The site on this alphaproteobacterial arsenate reductase poses a mixed chemical problem. A helix presents acidic and basic side chains among nonpolar ones, while the neighbouring strands and loops offer hydrophobic patches bordered by more charges. The binder, an antibody Fv, has to cover that surface while accommodating both signs of charge. All structures and binding effects described here are computed, and only experiments could confirm them.

Target sequence: MIFYGLKNCDACKLLLKSQPHFKLIDVSLTPVPDDILMEAIAKFGDTLVNKRSTTWRSLDSKTREKKPEDIIKLHPKVMKRPLIKLETGELTLGFQEKNK

Starting Fv: VH: EVQLQESGPSLVKPSQTLSLTCSVTGDSITRSSWSWIRKFPGNKLEYMGYIYFYGETYYHPSLKSRISITRDTSKNQHYLQLSSVTTEDTATYYCANRGSAYWGEGTLVTVSA VL: DIVLTQSPATLSVTPGDSVSLSCRASQSVSKVLHWYQQKSHESPRLLIKYASQSASGIPSRFSGSGSGTDFTLSINSVETEDFGMYFCQQLDINPRTFGGGTKLEIK

This is the structural model for those sequences.
Amino acid sequence: MIFYGLKNCDACKLLLKSQPHFKLIDVSLTPVPDDILMEAIAKFGDTLVNKRSTTWRSLDSKTREKKPEDIIKLHPKVMKRPLIKLETGELTLGFQEKNK
Amino acid sequence: EVQLQESGPSLVKPSQTLSLTCSVTGDSITRSSWSWIRKFPGNKLEYMGYIYFYGETYYHPSLKSRISITRDTSKNQHYLQLSSVTTEDTATYYCANRGSAYWGEGTLVTVSA
Amino acid sequence: DIVLTQSPATLSVTPGDSVSLSCRASQSVSKVLHWYQQKSHESPRLLIKYASQSASGIPSRFSGSGSGTDFTLSINSVETEDFGMYFCQQLDINPRTFGGGTKLEIK
């Protein structure tokens, strides 16, 4: 099983600690492939973009008006993390500890 | 323009291994994930599996014991091997990108004694 | 495996008619569903991606709708070049699966 995220992301670190057999693909080094990105957009819509991120806040208004997939291709760090691909092929978004 | 072309034998004997090549032009195969799909007589389509851009594979569970999808990034090619074929493996075989926007022309493979 | 049931199996129409083709999934696939056209002796051609997005170079008379388990491909004013097989495919959950197809034929 794999997930897309960043090495310094707290939720990604938590996922690796609790599920050490998962493999991290660091999106700052390896972009999400177009087919996986479009799958994620189709499933999660606008919620895939983290509008609370510092990267989002640094973008100008013209960039923010682009389609989510284009924003993420230009600025991978705006994508919510982790984006997890399960063995079933299903994409899920986010990770939290079991309680709460 | 991304283009895909299948090549390989059109006739294979039962119990042998079917081997096909997909040649890709117009982009590097390391930038996408690539798949094999077959169409049986009677218009039934089966998604056989794919190779991810980073080299790992997914296989249809019914084929997992017999299928191998590999690639050669220096030749910009990816490959299908299907072992222990029977007449039920007679189909038109297509390569495609994983998102299925680009398809090869297909190649008919007949499994016959 | 997710089963995609396409209906009708065959649809006989006159050029100029408008038609709708149905694809129903055995469980939700969100919007992760494609539509393909395949004419005799040709490769499948992607028409609609992700339920409703037109693929590159596809005429505007083709449109898609739906989400979850119920999906529709619509052809507004069928042209003679449109006759052939139409397949839906879900890509949400492995193994990826295709529907059994709808044959669009001249009346």

Binder residues carry H: or L: for the heavy or light chain, and target residues have no prefix. Numbering runs sequentially along each chain. Each mutant is made from, and compared with, the working design, meaning the best one so far.

The first mutant is L:V32L, in CDR-L1, where valine only grazes E39 and A42 on the target helix. The substitution is predicted to improve binding and enters the working design. Leucine packs against E39, A42 and K43, and L:L91 now meets E39 as well. The extra carbon probably lets the side chain span a gap that valine leaves open.

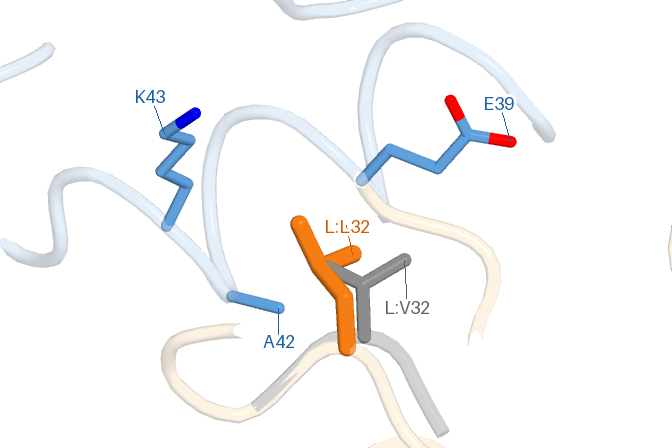
L:V32L beside E39, A42 and K43, with the old side chain gray, the new one orange and target residues blue. These views use one predicted model apiece and draw its polar contacts as dashes; the text counts only contacts that most of the models share.

H:S33D+H:R98G changes a CDR-H1 serine that brushes D35 and a CDR-H3 arginine that forms salt bridges with D35 and E39, close to the like-charged K85. The predicted loss is large, and no reliable complex emerges. Removing the bridging cation and placing an acid near D35 could each be responsible.

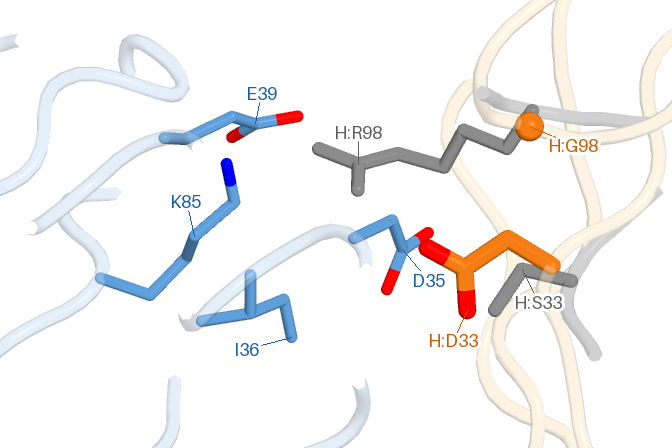
H:S33D+H:R98G laid onto the earlier design's pose, with D35, I36, E39 and K85.

In H:F53L+L:S30T, the CDR-H2 phenylalanine rests on P33 in a target loop, and the CDR-L1 serine just reaches K43. The pair is predicted to be harmless but no better, and is not kept. Leucine still covers P33, and threonine packs against K43. The proline contact apparently does not need an aromatic ring.

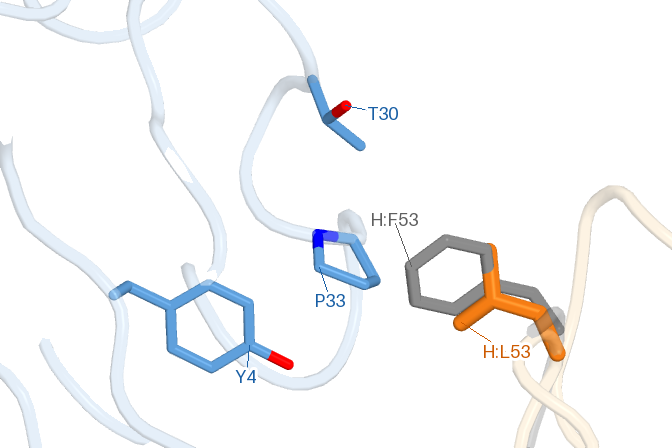
H:F53L with Y4, T30 and P33.

H:S33T+L:D92R replaces the serine near D35 along with a CDR-L3 aspartate that pairs with K43. This is expected to hurt badly, and the model finds no convincing arrangement. Arginine could repel K43, or threonine's added methyl could crowd the interface; the two effects cannot be separated.

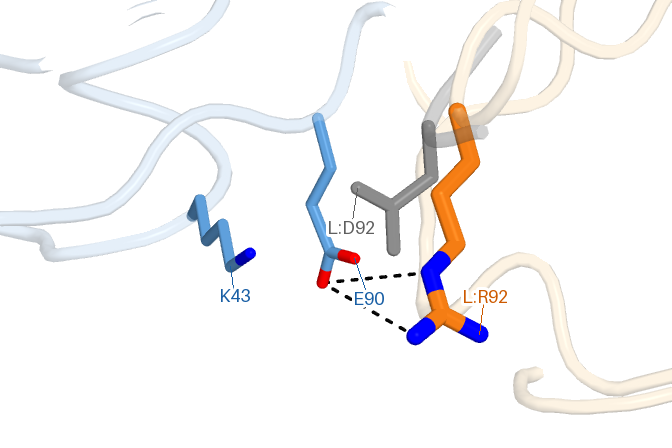
L:D92R with K43 and E90.

H:Y54M exchanges a CDR-H2 tyrosine that lies against I2 on a target strand. Predicted binding is essentially unchanged, so tyrosine stays. Methionine makes only a glancing contact with I25, which suggests that the tyrosine's packing on I2 contributes little in this design.

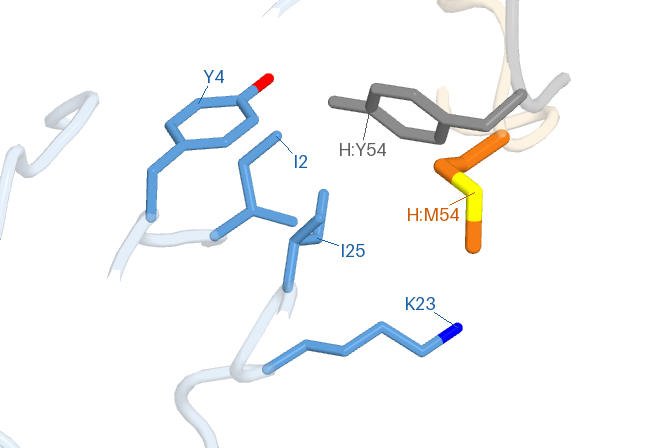
H:Y54M with I2, Y4, K23 and I25.

L:S30G removes the small side chain at the fringe of K43. It is predicted to weaken binding severely, leaving the docking uncertain. So slight a contact does not explain the result, though glycine may loosen CDR-L1.

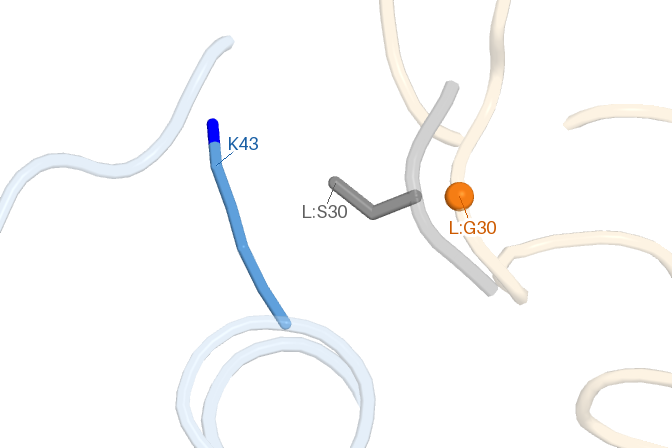
L:S30G with K43.

L:L91G strips away a CDR-L3 leucine that leans on E39. The result is a large predicted loss, with no dependable binding geometry. Glycine probably leaves a cavity beside the helix and makes the loop more flexible.

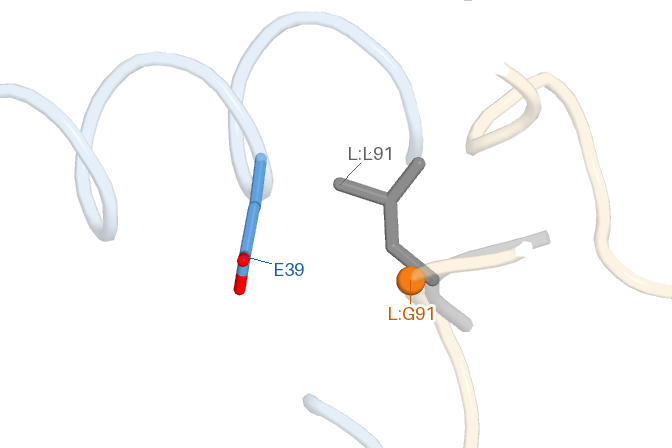
L:L91G with E39.

L:Y50F+L:I93K alters a CDR-L2 tyrosine lying across M38, E39 and A42, and a CDR-L3 isoleucine that contacts E90. Together they are predicted to strengthen binding, and both are carried forward. Phenylalanine covers the same helix residues, while lysine lightly touches T88 and E90. A positive charge near E90 may be favourable, but no salt bridge appears and neither substitution can be credited alone.

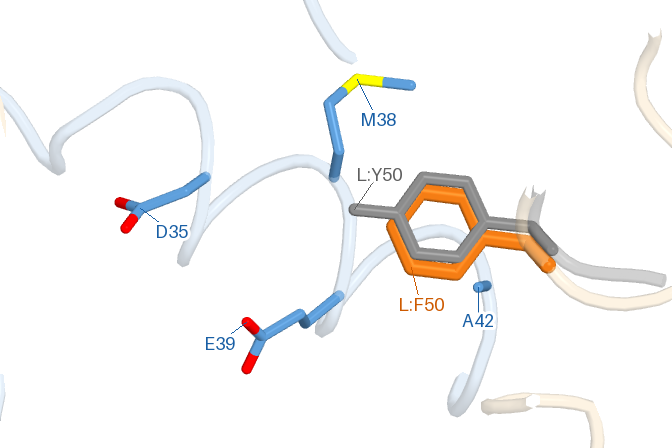
L:Y50F with D35, M38, E39 and A42.

L:N94Y changes a CDR-L3 asparagine that packs on T88 and G89 and makes a backbone-to-backbone hydrogen bond with T88. It is predicted to be harmful and is dropped. Tyrosine retains all of these contacts, so they offer no explanation. A bulky ring may simply fit poorly where the two backbones approach.

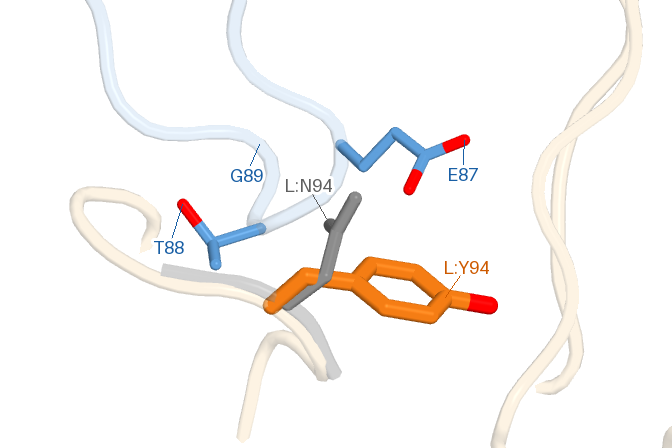
L:N94Y with E87, T88 and G89.

H:F53V+L:F50Y+L:N94D revisits the phenylalanine on P33, the phenylalanine across M38, E39 and A42, and the asparagine against T88 and G89. The combination gives a predicted gain and becomes the working design. All three new residues keep their predecessors' contacts, including the backbone bond to T88. Elsewhere, H:Y50 gains a hydrogen bond to K85, H:Y52 packs on I2 and hydrogen-bonds to Y4, and L:L91 eases away from E39. CDR-H2 seems to settle better against the strands, although the responsible substitution cannot be identified.

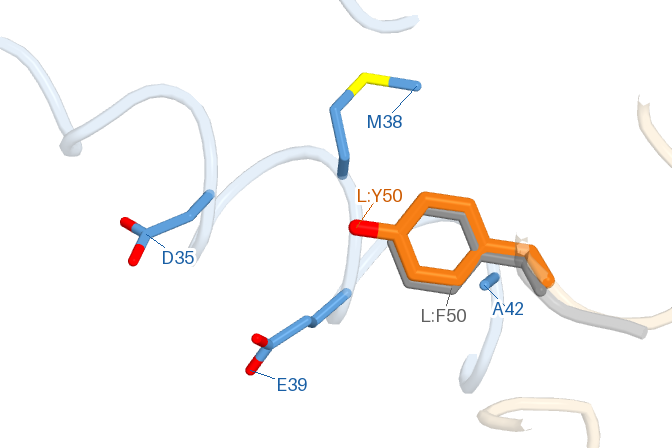
L:F50Y with D35, M38, E39 and A42.

L:Y50L puts an aliphatic side chain in place of the restored tyrosine over M38, E39 and A42. It is predicted to impair binding greatly. Leucine reaches the same residues, and contacts even appear between H:Y54 and T30 and between L:L91 and E39. Since both tyrosine and phenylalanine serve here, a broad, flat ring probably covers the helix in a way that a branched chain cannot.

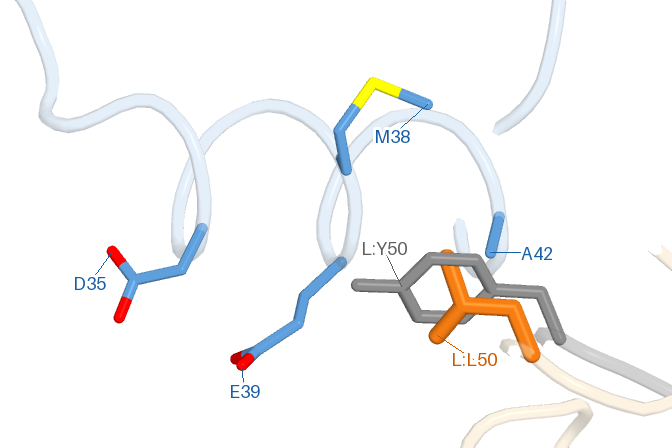
L:Y50L with D35, M38, E39 and A42.

H:Y54F takes the hydroxyl from a tyrosine that now packs on I2, Y4 and I25. The substitution is predicted to make no real difference and is not adopted. Phenylalanine keeps Y4 and I25 and trades I2 for T30 and P33. The patch seems to accept a nonpolar side chain in more than one placement.

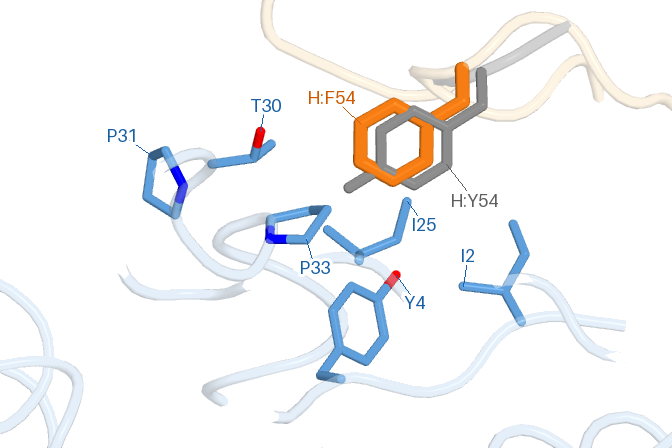
H:Y54F with I2, Y4, I25, T30, P31 and P33.

H:Y54R brings a charge to that same position on I2, Y4 and I25. This one is expected to hurt. Arginine packs only on I25 and lies near K23, where repulsion is likely. H:Y52 loses I2 and Y4 and takes over the K85 hydrogen bond from H:Y50, while L:L91 regains E39, so the disturbance seems to spread through CDR-H2 and beyond.

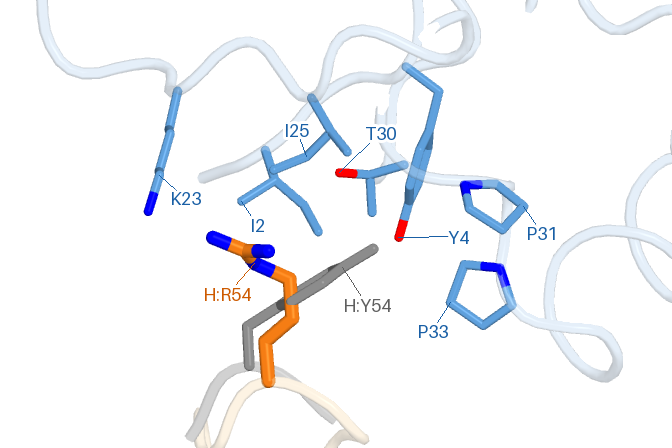
H:Y54R with I2, Y4, K23, I25, T30, P31 and P33.

H:R98V+L:S30Q+L:L91Y replaces the arginine bridging D35 and E39, the serine skimming K43 and the leucine now only brushing E39. The mutant is predicted to be very harmful, and its position on the target cannot be assigned with confidence. Losing the salt bridges is a plausible cause, but the two enlarged light-chain residues may also clash.

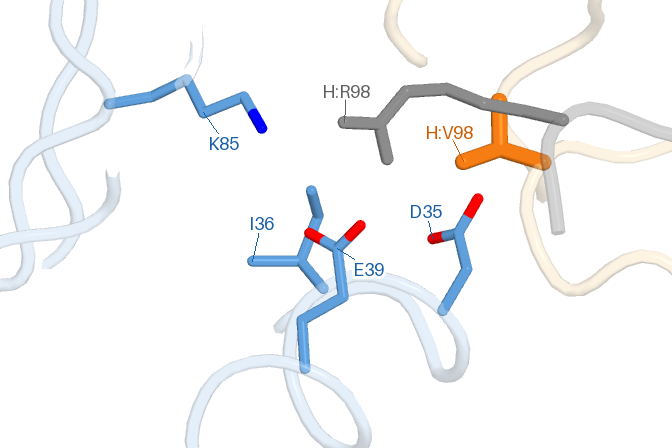
H:R98V with D35, I36, E39 and K85.

L:L32E makes an acid of the leucine packed against E39 and K43. A large predicted loss follows, without a trustworthy model of the complex. Although glutamate might pair with K43, it would also sit beside E39 and give up nonpolar packing, which probably costs more.

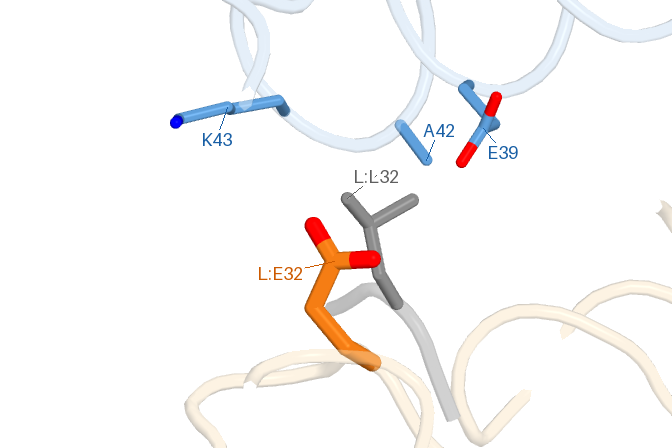
L:L32E with E39, A42 and K43.

L:D92H replaces the aspartate that forms a salt bridge with K43 but also lies near the acidic E90. It is predicted to be harmless, with no gain to justify keeping it. Histidine packs on E90, L:K93 forms a salt bridge with E90, and L:D94 loses its contact with G89. The new ion pair and the relief of repulsion may offset the lost bridge to K43.

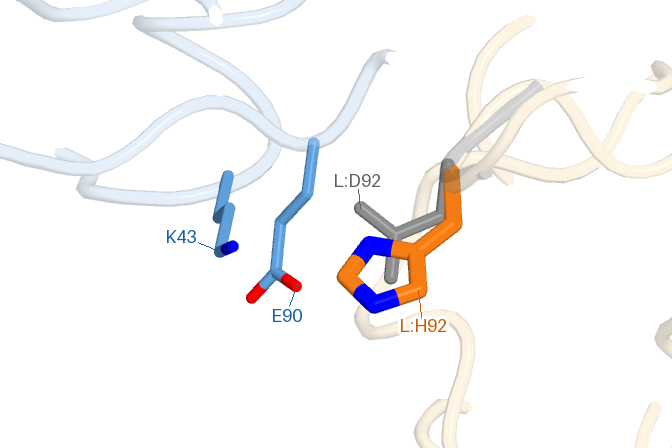
L:D92H with K43 and E90.

H:R98K keeps the positive charge at the position that bridges D35 and E39. It is predicted to weaken binding, so arginine remains. Lysine forms both salt bridges and is likewise near K85, while H:Y54 picks up T30 and L:L91 packs on E39. Arginine's broad guanidinium group probably engages two carboxylates with better hydrogen-bond geometry than a single amino group can.

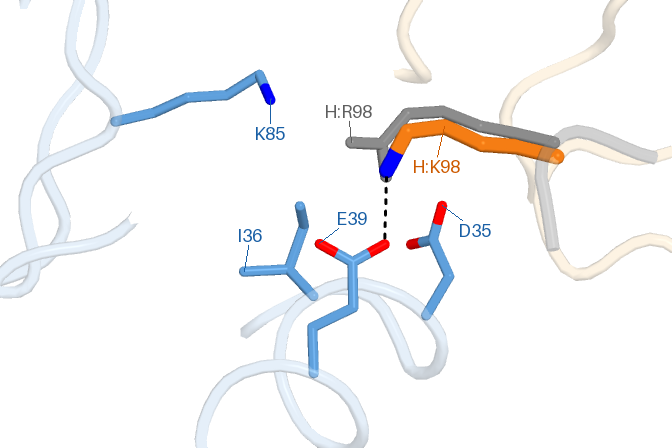
H:R98K with D35, I36, E39 and K85.

The best design overall is H:F53V+L:V32L+L:I93K+L:N94D relative to the start, with L:Y50 back to its original tyrosine. It is predicted to bind far better than the starting Fv, and its interface is modelled with confidence.

Final Fv: VH: EVQLQESGPSLVKPSQTLSLTCSVTGDSITRSSWSWIRKFPGNKLEYMGYIYVYGETYYHPSLKSRISITRDTSKNQHYLQLSSVTTEDTATYYCANRGSAYWGEGTLVTVSA VL: DIVLTQSPATLSVTPGDSVSLSCRASQSVSKLLHWYQQKSHESPRLLIKYASQSASGIPSRFSGSGSGTDFTLSINSVETEDFGMYFCQQLDKDPRTFGGGTKLEIK

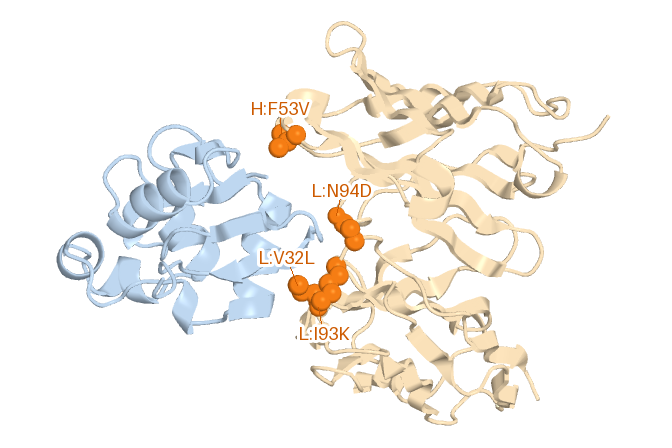
The whole final complex, with the target pale blue, the binder pale orange and side chains that differ from the start as orange spheres.

On the target helix, the predictions favor arginine at H:98 between D35 and E39, with L:R96 also pairing with E39, although that residue is never varied. They favor nonpolar cover alongside these charges: an aromatic ring at L:50 over M38, E39 and A42, and leucine at L:32 against E39 and K43. The loop at T88 and G89 takes a backbone hydrogen bond from L:94, where a compact aspartate or asparagine fares better than tyrosine. Beside it, L:92 accepts aspartate or histidine, and L:K93 sits against E90.

On the strands, the final model places H:Y50 and H:Y52 in hydrogen bonds with K85 and Y4, and pairs H:E56 with K23, though none of these is tested by substitution. H:54 tolerates tyrosine, phenylalanine or methionine, and a modest hydrophobic residue at H:53 suffices for P33. The predictions argue against glycine at L:30 or L:91, an acid at L:32, leucine at L:50, arginine at H:54 near K23, and replacing H:R98, even with lysine.